# Nanobody variants against the PB1 domain of a NADPH oxidase activator

The target was the PB1 domain of the NADPH oxidase activator from Dictyostelium discoideum.

Target sequence: KITLKVFYKDRRLIQIPVPCNLSTFIQKIELKFEITISDKFSLSFQLDGEENEINSQVQLDKMICMEINEINVKDI

Starting nanobody, numbered sequentially along the chain: EVQLVESGGGLVQAGGSLRLSCAASGSVSDISLSRWYRQAPGKQRELVASIYSDGLTKYVDSVKGRFTISRDNAENTLYLQMNSLKPEDTAVYYCWDRFLGENIMFYWGQGTQVTVSS

The two are predicted to dock like this:
Amino acid sequence: KITLKVFYKDRRLIQIPVPCNLSTFIQKIELKFEITISDKFSLSFQLDGEENEINSQVQLDKMICMEINEINVKDI
Amino acid sequence: EVQLVESGGGLVQAGGSLRLSCAASGSVSDISLSRWYRQAPGKQRELVASIYSDGLTKYVDSVKGRFTISRDNAENTLYLQMNSLKPEDTAVYYCWDRFLGENIMFYWGQGTQVTVSS
Repeated sequence: KITLKVFYKDRRLIQIPVPCNLSTFIQKIELKFEITISDKFSLSFQLDGEENEINSQVQLDKMICMEINEINVKDI
Repeated sequence: EVQLVESGGGLVQAGGSLRLSCAASGSVSDISLSRWYRQAPGKQRELVASIYSDGLTKYVDSVKGRFTISRDNAENTLYLQMNSLKPEDTAVYYCWDRFLGENIMFYWGQGTQVTVSS
């Protein structure tokens, strides 16, 4: 398991398994922040000064592989 | 590509009932959340009901006790049972699905008209 720092209006910590599927990842965020992830939200991480969206298992796996542990959630 | 198709709409007198269906066409798996929305003429689209893959349901206050959302997982079909219908329930009803598989995907249906006459 790894700990992620997730920001949505404030910063909170979640633990995710490794490997982690998208369903588990989304569920952890929804439970921690008491929100529902819909097409009105974006999830992202920073890599080399660039914002990377998390819209797929590949992107989530990349985040974990690169040992990135900070995630932004934004209303769009 | 997934296509959502609503059916079951129509004209009904106040106090009556309708059951809306939303069938997913195409190869579907990993539906994590389903919702019904509605849009009355001249108004913004509003959430009506939600059902999560674990069976948890949520409703807006205006329909609690009158509407029931359900899902037949074997048929990949979402339902909205609407009882004690009021003229204020007149709207185009839309289904919405969220898929959490290899990608996060969101799909909207085309809508079905519900008209409740006094």

All structures and binding effects described here were computed, and it would take experiments to confirm them.

1. The first variant carried the swaps D30P/R35H/F106V. In the starting binder, Asp30 of CDR1 had no steady target contact, Arg35 grazed the target's Thr36 and Ser38, and Phe106 of CDR3 rested on target Ser38 and Asp39. Predicted affinity was much higher, and this variant became the baseline. Binder His35 packed against Thr36 and hydrogen-bonded to it, while Val106 kept the phenylalanine's partners. The pose shifted, moving binder Tyr52 from Thr36 to Gln27 and Glu30 on the target helix. Smaller side chains may have let the nanobody settle differently, though no single swap could be credited.

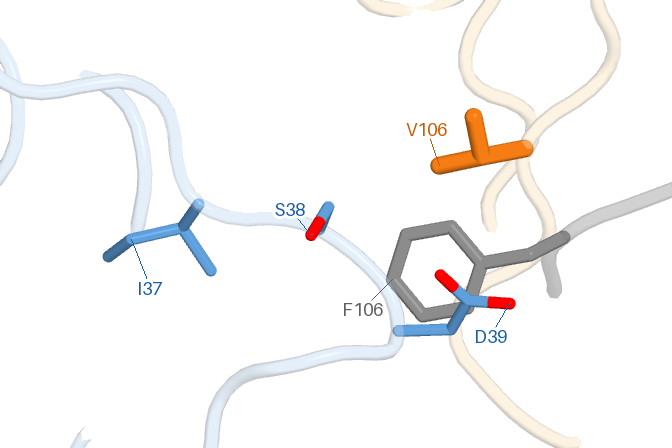
F106V beside target Ile37, Ser38 and Asp39, with the old side chain gray, the new one orange and target residues blue. Dashes in these pictures mark polar contacts in a single prediction; only those that persist from model to model count as bonds in the text.

2. D54P/L56M/R98L altered CDR2 and CDR3. Asp54 had hydrogen-bonded to target Gln27, Leu56 had lain against target Leu31, and Arg98 had formed a salt bridge with target Glu30 and a hydrogen bond to the backbone of target Ile37. The variant ranked far lower, with no reliable pose. Proline and leucine side chains cannot make those polar links, a plausible cause.

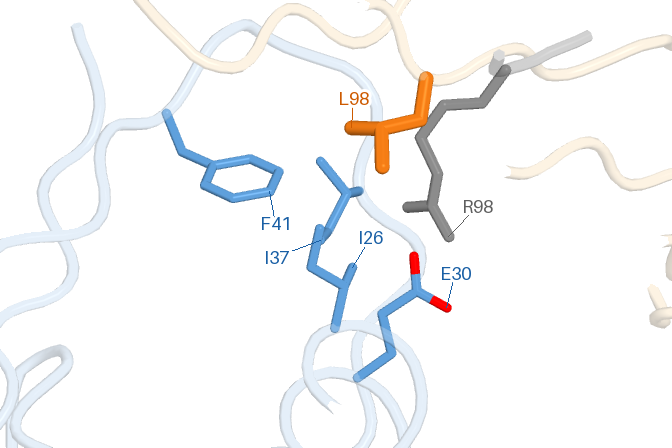
R98L among target Ile26, Glu30, Ile37 and Phe41.

3. Next came L33Y/Y52F/D54T. Leu33 had brushed target Glu30 and Thr36, Tyr52 had packed against target Gln27 and Glu30 while hydrogen-bonding to the latter, and Asp54 had bonded to Gln27. The predicted effect was strongly negative, and the binder could not be placed with confidence. Losing the tyrosine hydroxyl may have mattered, as may the added bulk at position 33.

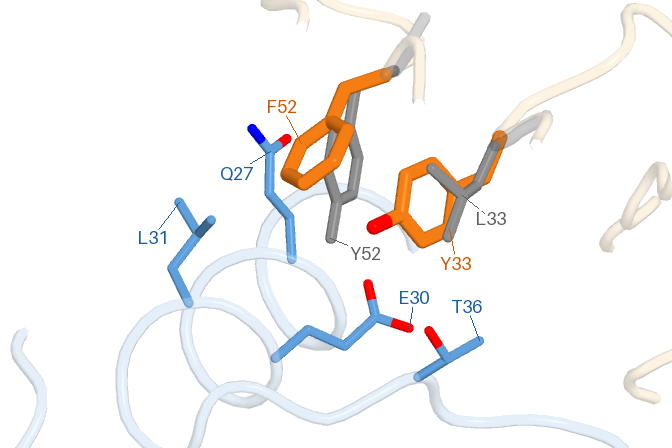
Y52F and L33Y, overlaid on the baseline pose, near target Gln27, Glu30, Leu31 and Thr36.

4. K58R/R98L changed Lys58, a CDR2 residue that just reached target Leu31, and Arg98, the partner of target Glu30 and Ile37. Predicted affinity was far lower, and no dependable pose emerged. An arginine at position 58 apparently could not make up for removing the one that paired with the glutamate.

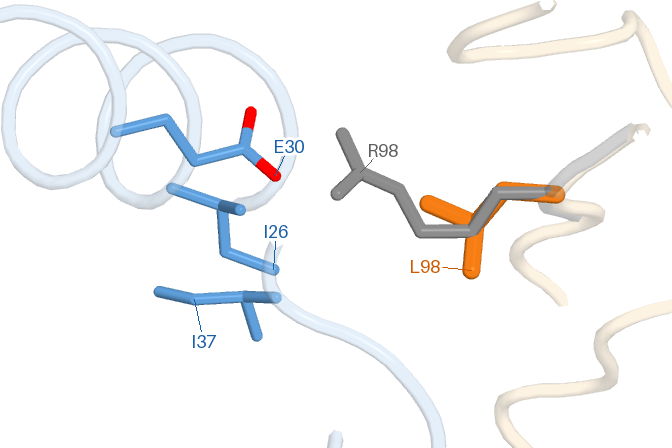
R98L, overlaid on the baseline pose, with target Ile26, Glu30 and Ile37.

5. In S29E/H35R/K58N, the swaps fell on Ser29, which had no steady partner, His35, which held target Thr36, and Lys58, at the edge of target Leu31. This variant ranked much lower. Arg35 preserved both the bond and the packing with Thr36, but binder Tyr52 stopped packing against target Glu30, as did binder Val106 against target Asp39. The longer arginine may have disturbed the surrounding fit.

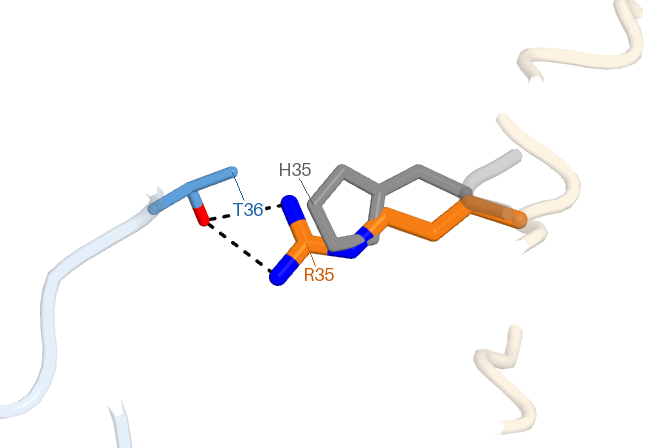
H35R next to target Thr36.

6. H35R/F99Y/N103G combined the same swap opposite target Thr36 with two in CDR3, where Phe99 had lacked a steady contact and Asn103 had skimmed target Asn55. A large negative effect was predicted. Gly103 gained a backbone hydrogen bond with Asn55 and Arg35 still held Thr36, yet binder Tyr52 again lost its packing against target Glu30. The repeat cast suspicion on Arg35 without isolating it.

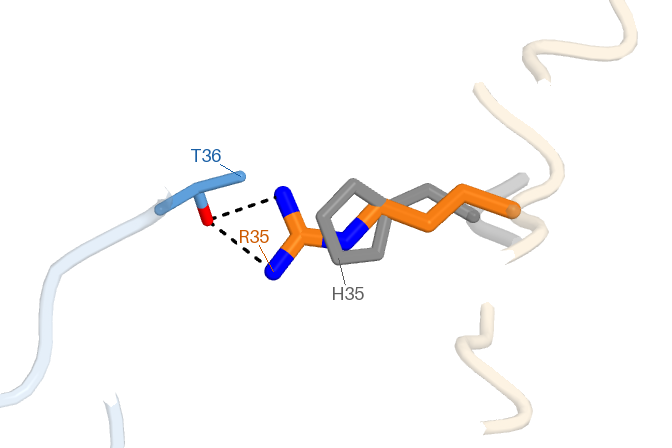
Target Thr36 and the H35R swap.

7. R98I/I104Y/V106P lay wholly in CDR3. Arg98 had linked target Glu30 and Ile37, Ile104 had rested on target Ile26 and Ser38, and Val106 on target Ser38 and Asp39. The variant ranked far lower and gave no trustworthy pose. Removing the salt bridge was a likely contributor, although a bulky ring or a proline could also have distorted the loop.

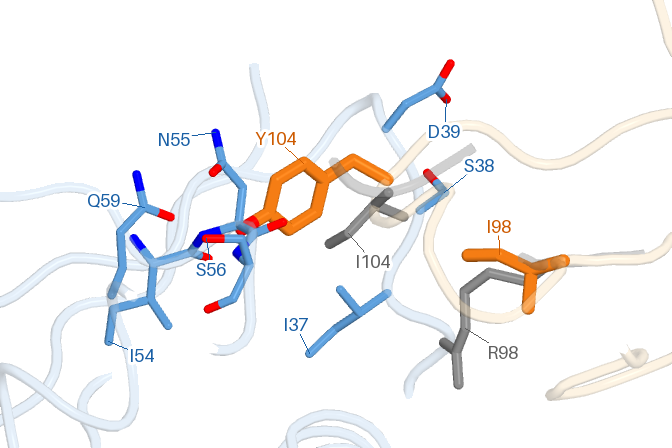
I104Y and R98I, overlaid on the baseline pose, with target residues including Ile37, Ser38, Asp39 and Asn55.

8. L100W/N103R replaced Leu100, which nestled against Leu22, Ser23 and Ile26 of the target helix, and Asn103, which lightly met target Asn55. Predicted affinity was much lower. Trp100 kept the leucine's partners and added a hydrogen bond to Ser23, but binder Tyr52 lost both its bond and its packing with target Glu30. Accommodating the large indole may have cost the fit farther along the helix.

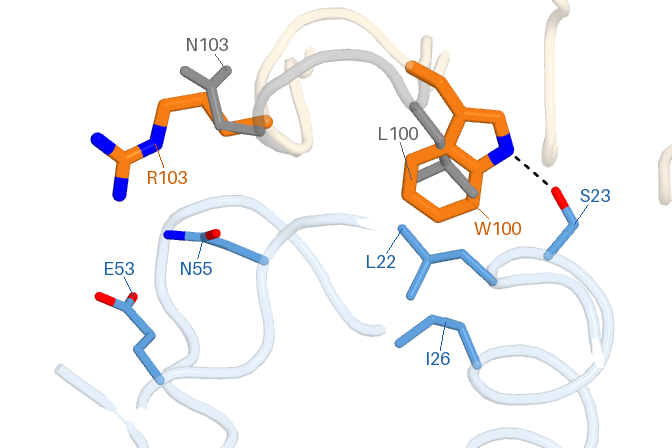
L100W and N103R with target Leu22, Ser23, Ile26, Glu53 and Asn55.

9. H35R/K58L/N103G exchanged the histidine bonded to target Thr36 and two residues in marginal contact with target Leu31 and Asn55. The predicted effect was negative. Arg35 retained Thr36, Gly103 bonded to the Asn55 backbone and binder Ser53 to target Ser23, while binder Val106 slipped off target Asp39. Binder Tyr52 kept its contacts, perhaps explaining a milder loss than in the earlier H35R variants.

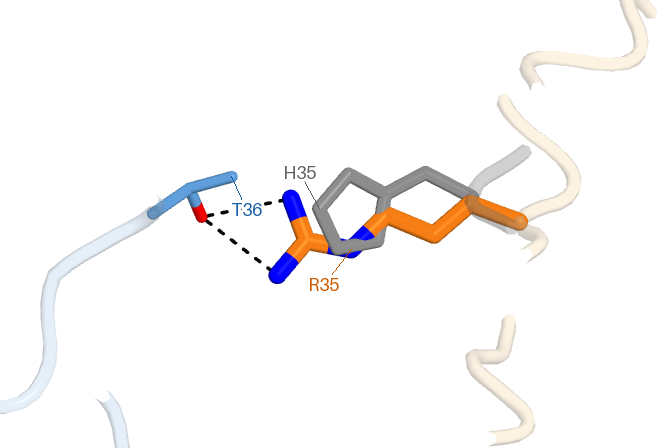
The H35R swap opposite target Thr36.

10. With L33F/R98K/I104V, the changes reached Leu33, in light contact with target Glu30 and Thr36, Arg98, bonded to target Glu30 and Ile37, and Ile104, set against target Ile26 and Ser38. The variant ranked far lower, its pose uncertain. Lysine keeps the charge but lacks arginine's branched array of hydrogen-bond donors, so it may have failed to reach both partners. The other swaps could also have contributed.

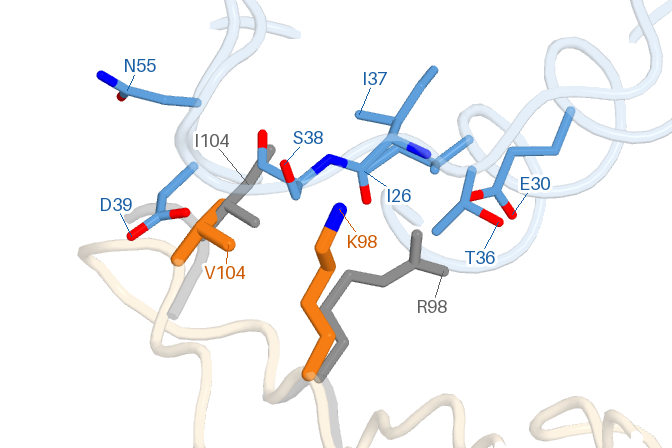
R98K and I104V, overlaid on the baseline pose, with target residues including Ile26, Glu30, Ile37 and Ser38.

11. L56F/G101K/N103D involved Leu56, which leaned on target Leu31, Gly101, which grazed target Asn55 and Ser56, and Asn103, also beside Asn55. Predicted affinity was lower. Phe56 still packed against Leu31, Lys101 found no steady partner, and binder Val106 lost its packing against target Asp39. These small differences did not clearly explain the decline.

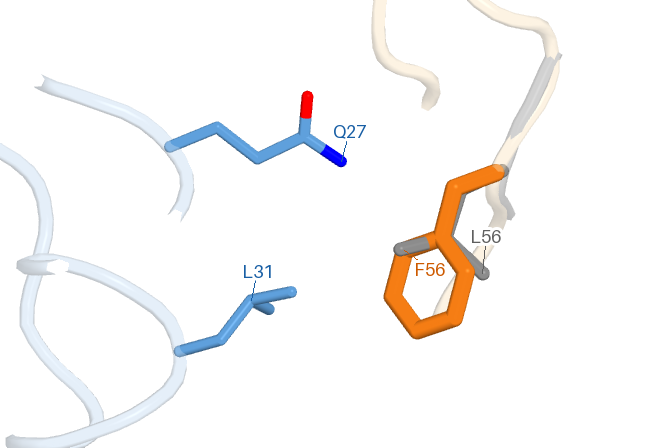
L56F beside target Gln27 and Leu31.

12. Y52F/L56I was confined to CDR2, where Tyr52 had engaged target Gln27 and Glu30 and Leu56 had covered target Leu31. Although both swaps were conservative, the predicted effect was strongly negative, with no credible pose. As in variant 3, the missing hydroxyl for Glu30 was a suspect, but isoleucine's different branching might also have fitted poorly.

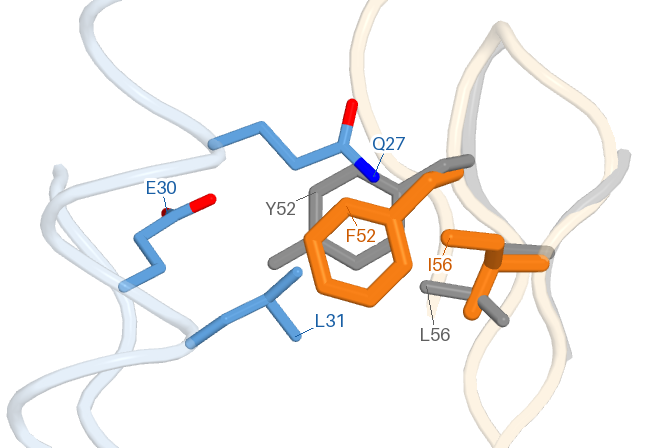
Y52F and L56I facing target Gln27, Glu30 and Leu31.

13. L56M/W96Y changed the leucine against target Leu31 and the CDR3 tryptophan against target Thr36. The result ranked much lower, and its placement was unresolved. A smaller ring may have left a gap beside Thr36, or flexible methionine may have suited Leu31 less well.

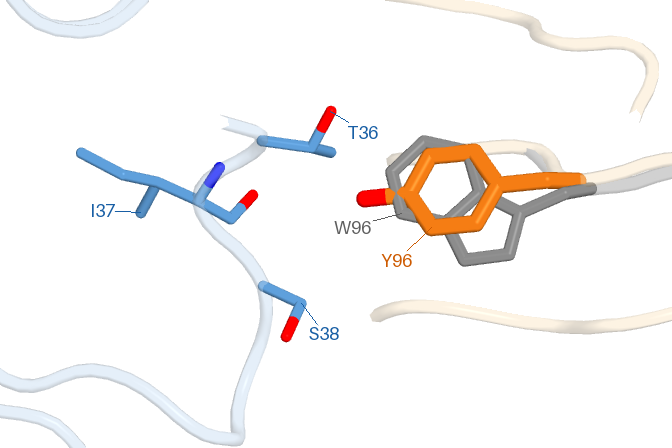
W96Y near target Thr36, Ile37 and Ser38.

14. L100S/I104N put polar residues in place of Leu100, which touched target Leu22, Ser23 and Ile26, and Ile104, which touched target Ile26 and Ser38. Predicted affinity was far lower, and no pose could be relied on. The pair probably removed the nonpolar cover from the target's Leu22 and Ile26.

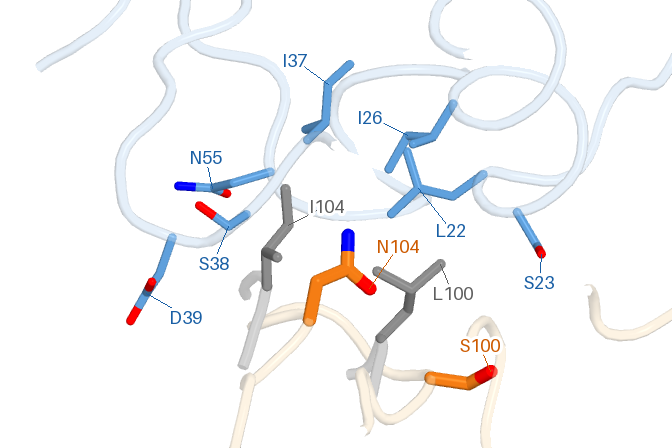
I104N and L100S, overlaid on the baseline pose, with target residues including Leu22, Ser23, Ile26 and Ser38.

15. S32A/L100H altered Ser32 of CDR1, which just met target Ser23, and Leu100, seated on target Leu22, Ser23 and Ile26. The predicted effect was sharply negative, leaving the binding arrangement undefined. A flat, polar imidazole was probably a poor match for this largely aliphatic patch, though the alanine's share was unknown.

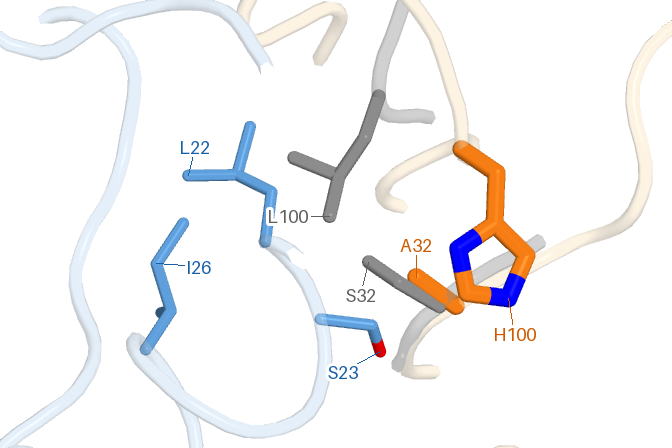
L100H and S32A, overlaid on the baseline pose, beside target Leu22, Ser23 and Ile26.

16. In N103G/M105R, the outgoing Asn103 had brushed target Asn55, and Met105, also in CDR3, had made no steady contact. The variant ranked higher and became the baseline. Gly103 only skimmed Asn55 and Arg105 had no stable partner, while binder His35 and Val106 lost packing against target Thr36 and Asp39, respectively. The contacts did not explain the gain, which might have reflected loop conformation or charge.

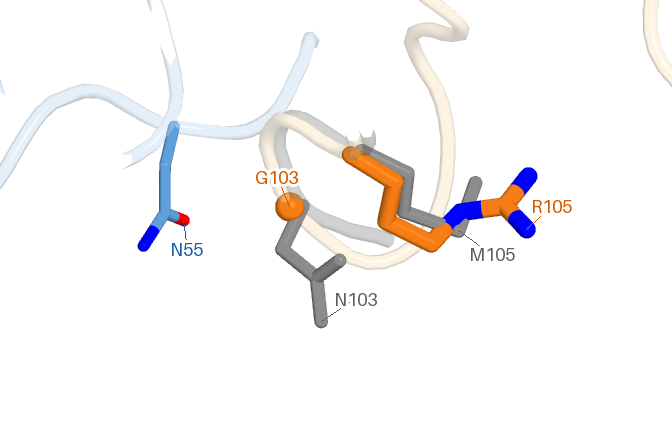
N103G and M105R with target Asn55.

17. H35R/F99Y/V106H was built on the new baseline, in which His35 bonded to target Thr36, Phe99 had no steady partner and Val106 rested on target Ser38. Predicted affinity was much lower. Arg35 bonded to and packed against Thr36, and binder Ile104 regained target Ile26, but His106 scarcely reached target Ser38 and Asp39. Binder Tyr52 also lost its packing against target Glu30, suggesting a poorer fit on both loop and helix.

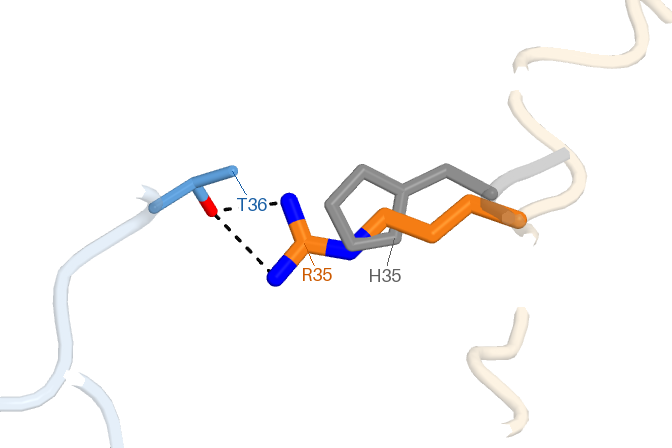
H35R shown with target Thr36.

18. V28D/I31P/F99Y changed two CDR1 residues and one in CDR3, none in steady contact with the target. The predicted effect was positive, and the swaps were kept. The new residues made no steady contacts either, so the interface offered no explanation. Proline might have stiffened CDR1, and aspartate might have suited a solvent-facing position.

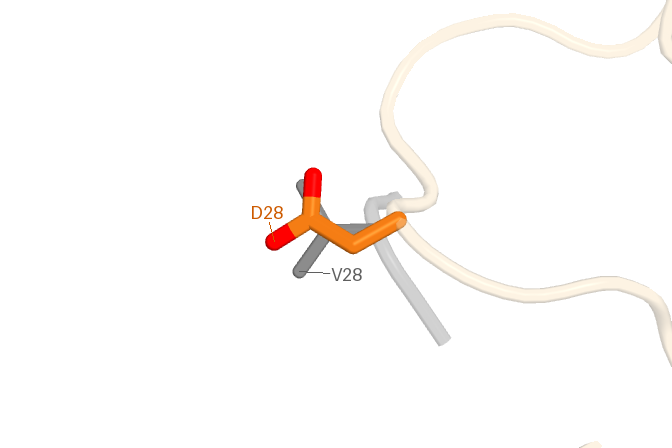
V28D, with no target residue close enough to be drawn.

Variant 18 was the best design overall and ranked far higher than the start, with a confidently modelled interface. It carried V28D/D30P/I31P/R35H/F99Y/N103G/M105R/F106V.

Final sequence: EVQLVESGGGLVQAGGSLRLSCAASGSDSPPSLSHWYRQAPGKQRELVASIYSDGLTKYVDSVKGRFTISRDNAENTLYLQMNSLKPEDTAVYYCWDRYLGEGIRVYWGQGTQVTVSS

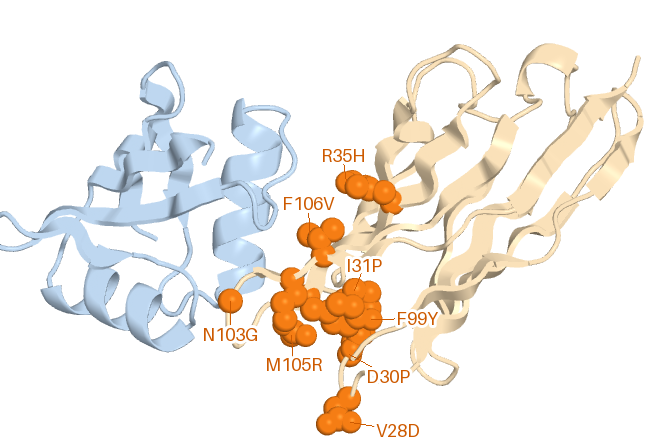
The final complex, with the target pale blue, the binder pale orange and side chains that differ from the start as orange spheres.

The predictions favored a binder that gripped both the target helix and the loop after it. On the helix, target Glu30 was met by binder Tyr52 and Arg98, the arginine also reaching the target's Ile37 backbone, and target Gln27 took a hydrogen bond from binder Asp54. Medium-sized aliphatic side chains flanked these polar links, with binder Leu56 on target Leu31 and binder Leu100 on target Leu22, Ser23 and Ile26. On the loop, target Thr36 was held by binder His35 and Trp96, and target Ser38 and Asp39 by the compact, nonpolar binder residues Ile104 and Val106.

The predictions disfavored variants that replaced the binder's Arg98, even with lysine, removed the Tyr52 hydroxyl, restored arginine at position 35, changed Leu56 or Ile104, or put a polar or oversized residue at position 100. Because swaps always came in groups, each of these preferences remained an inference. An added hydrogen bond was no guarantee of higher predicted affinity, and the later gains came from changing peripheral loop positions while keeping the central side chains.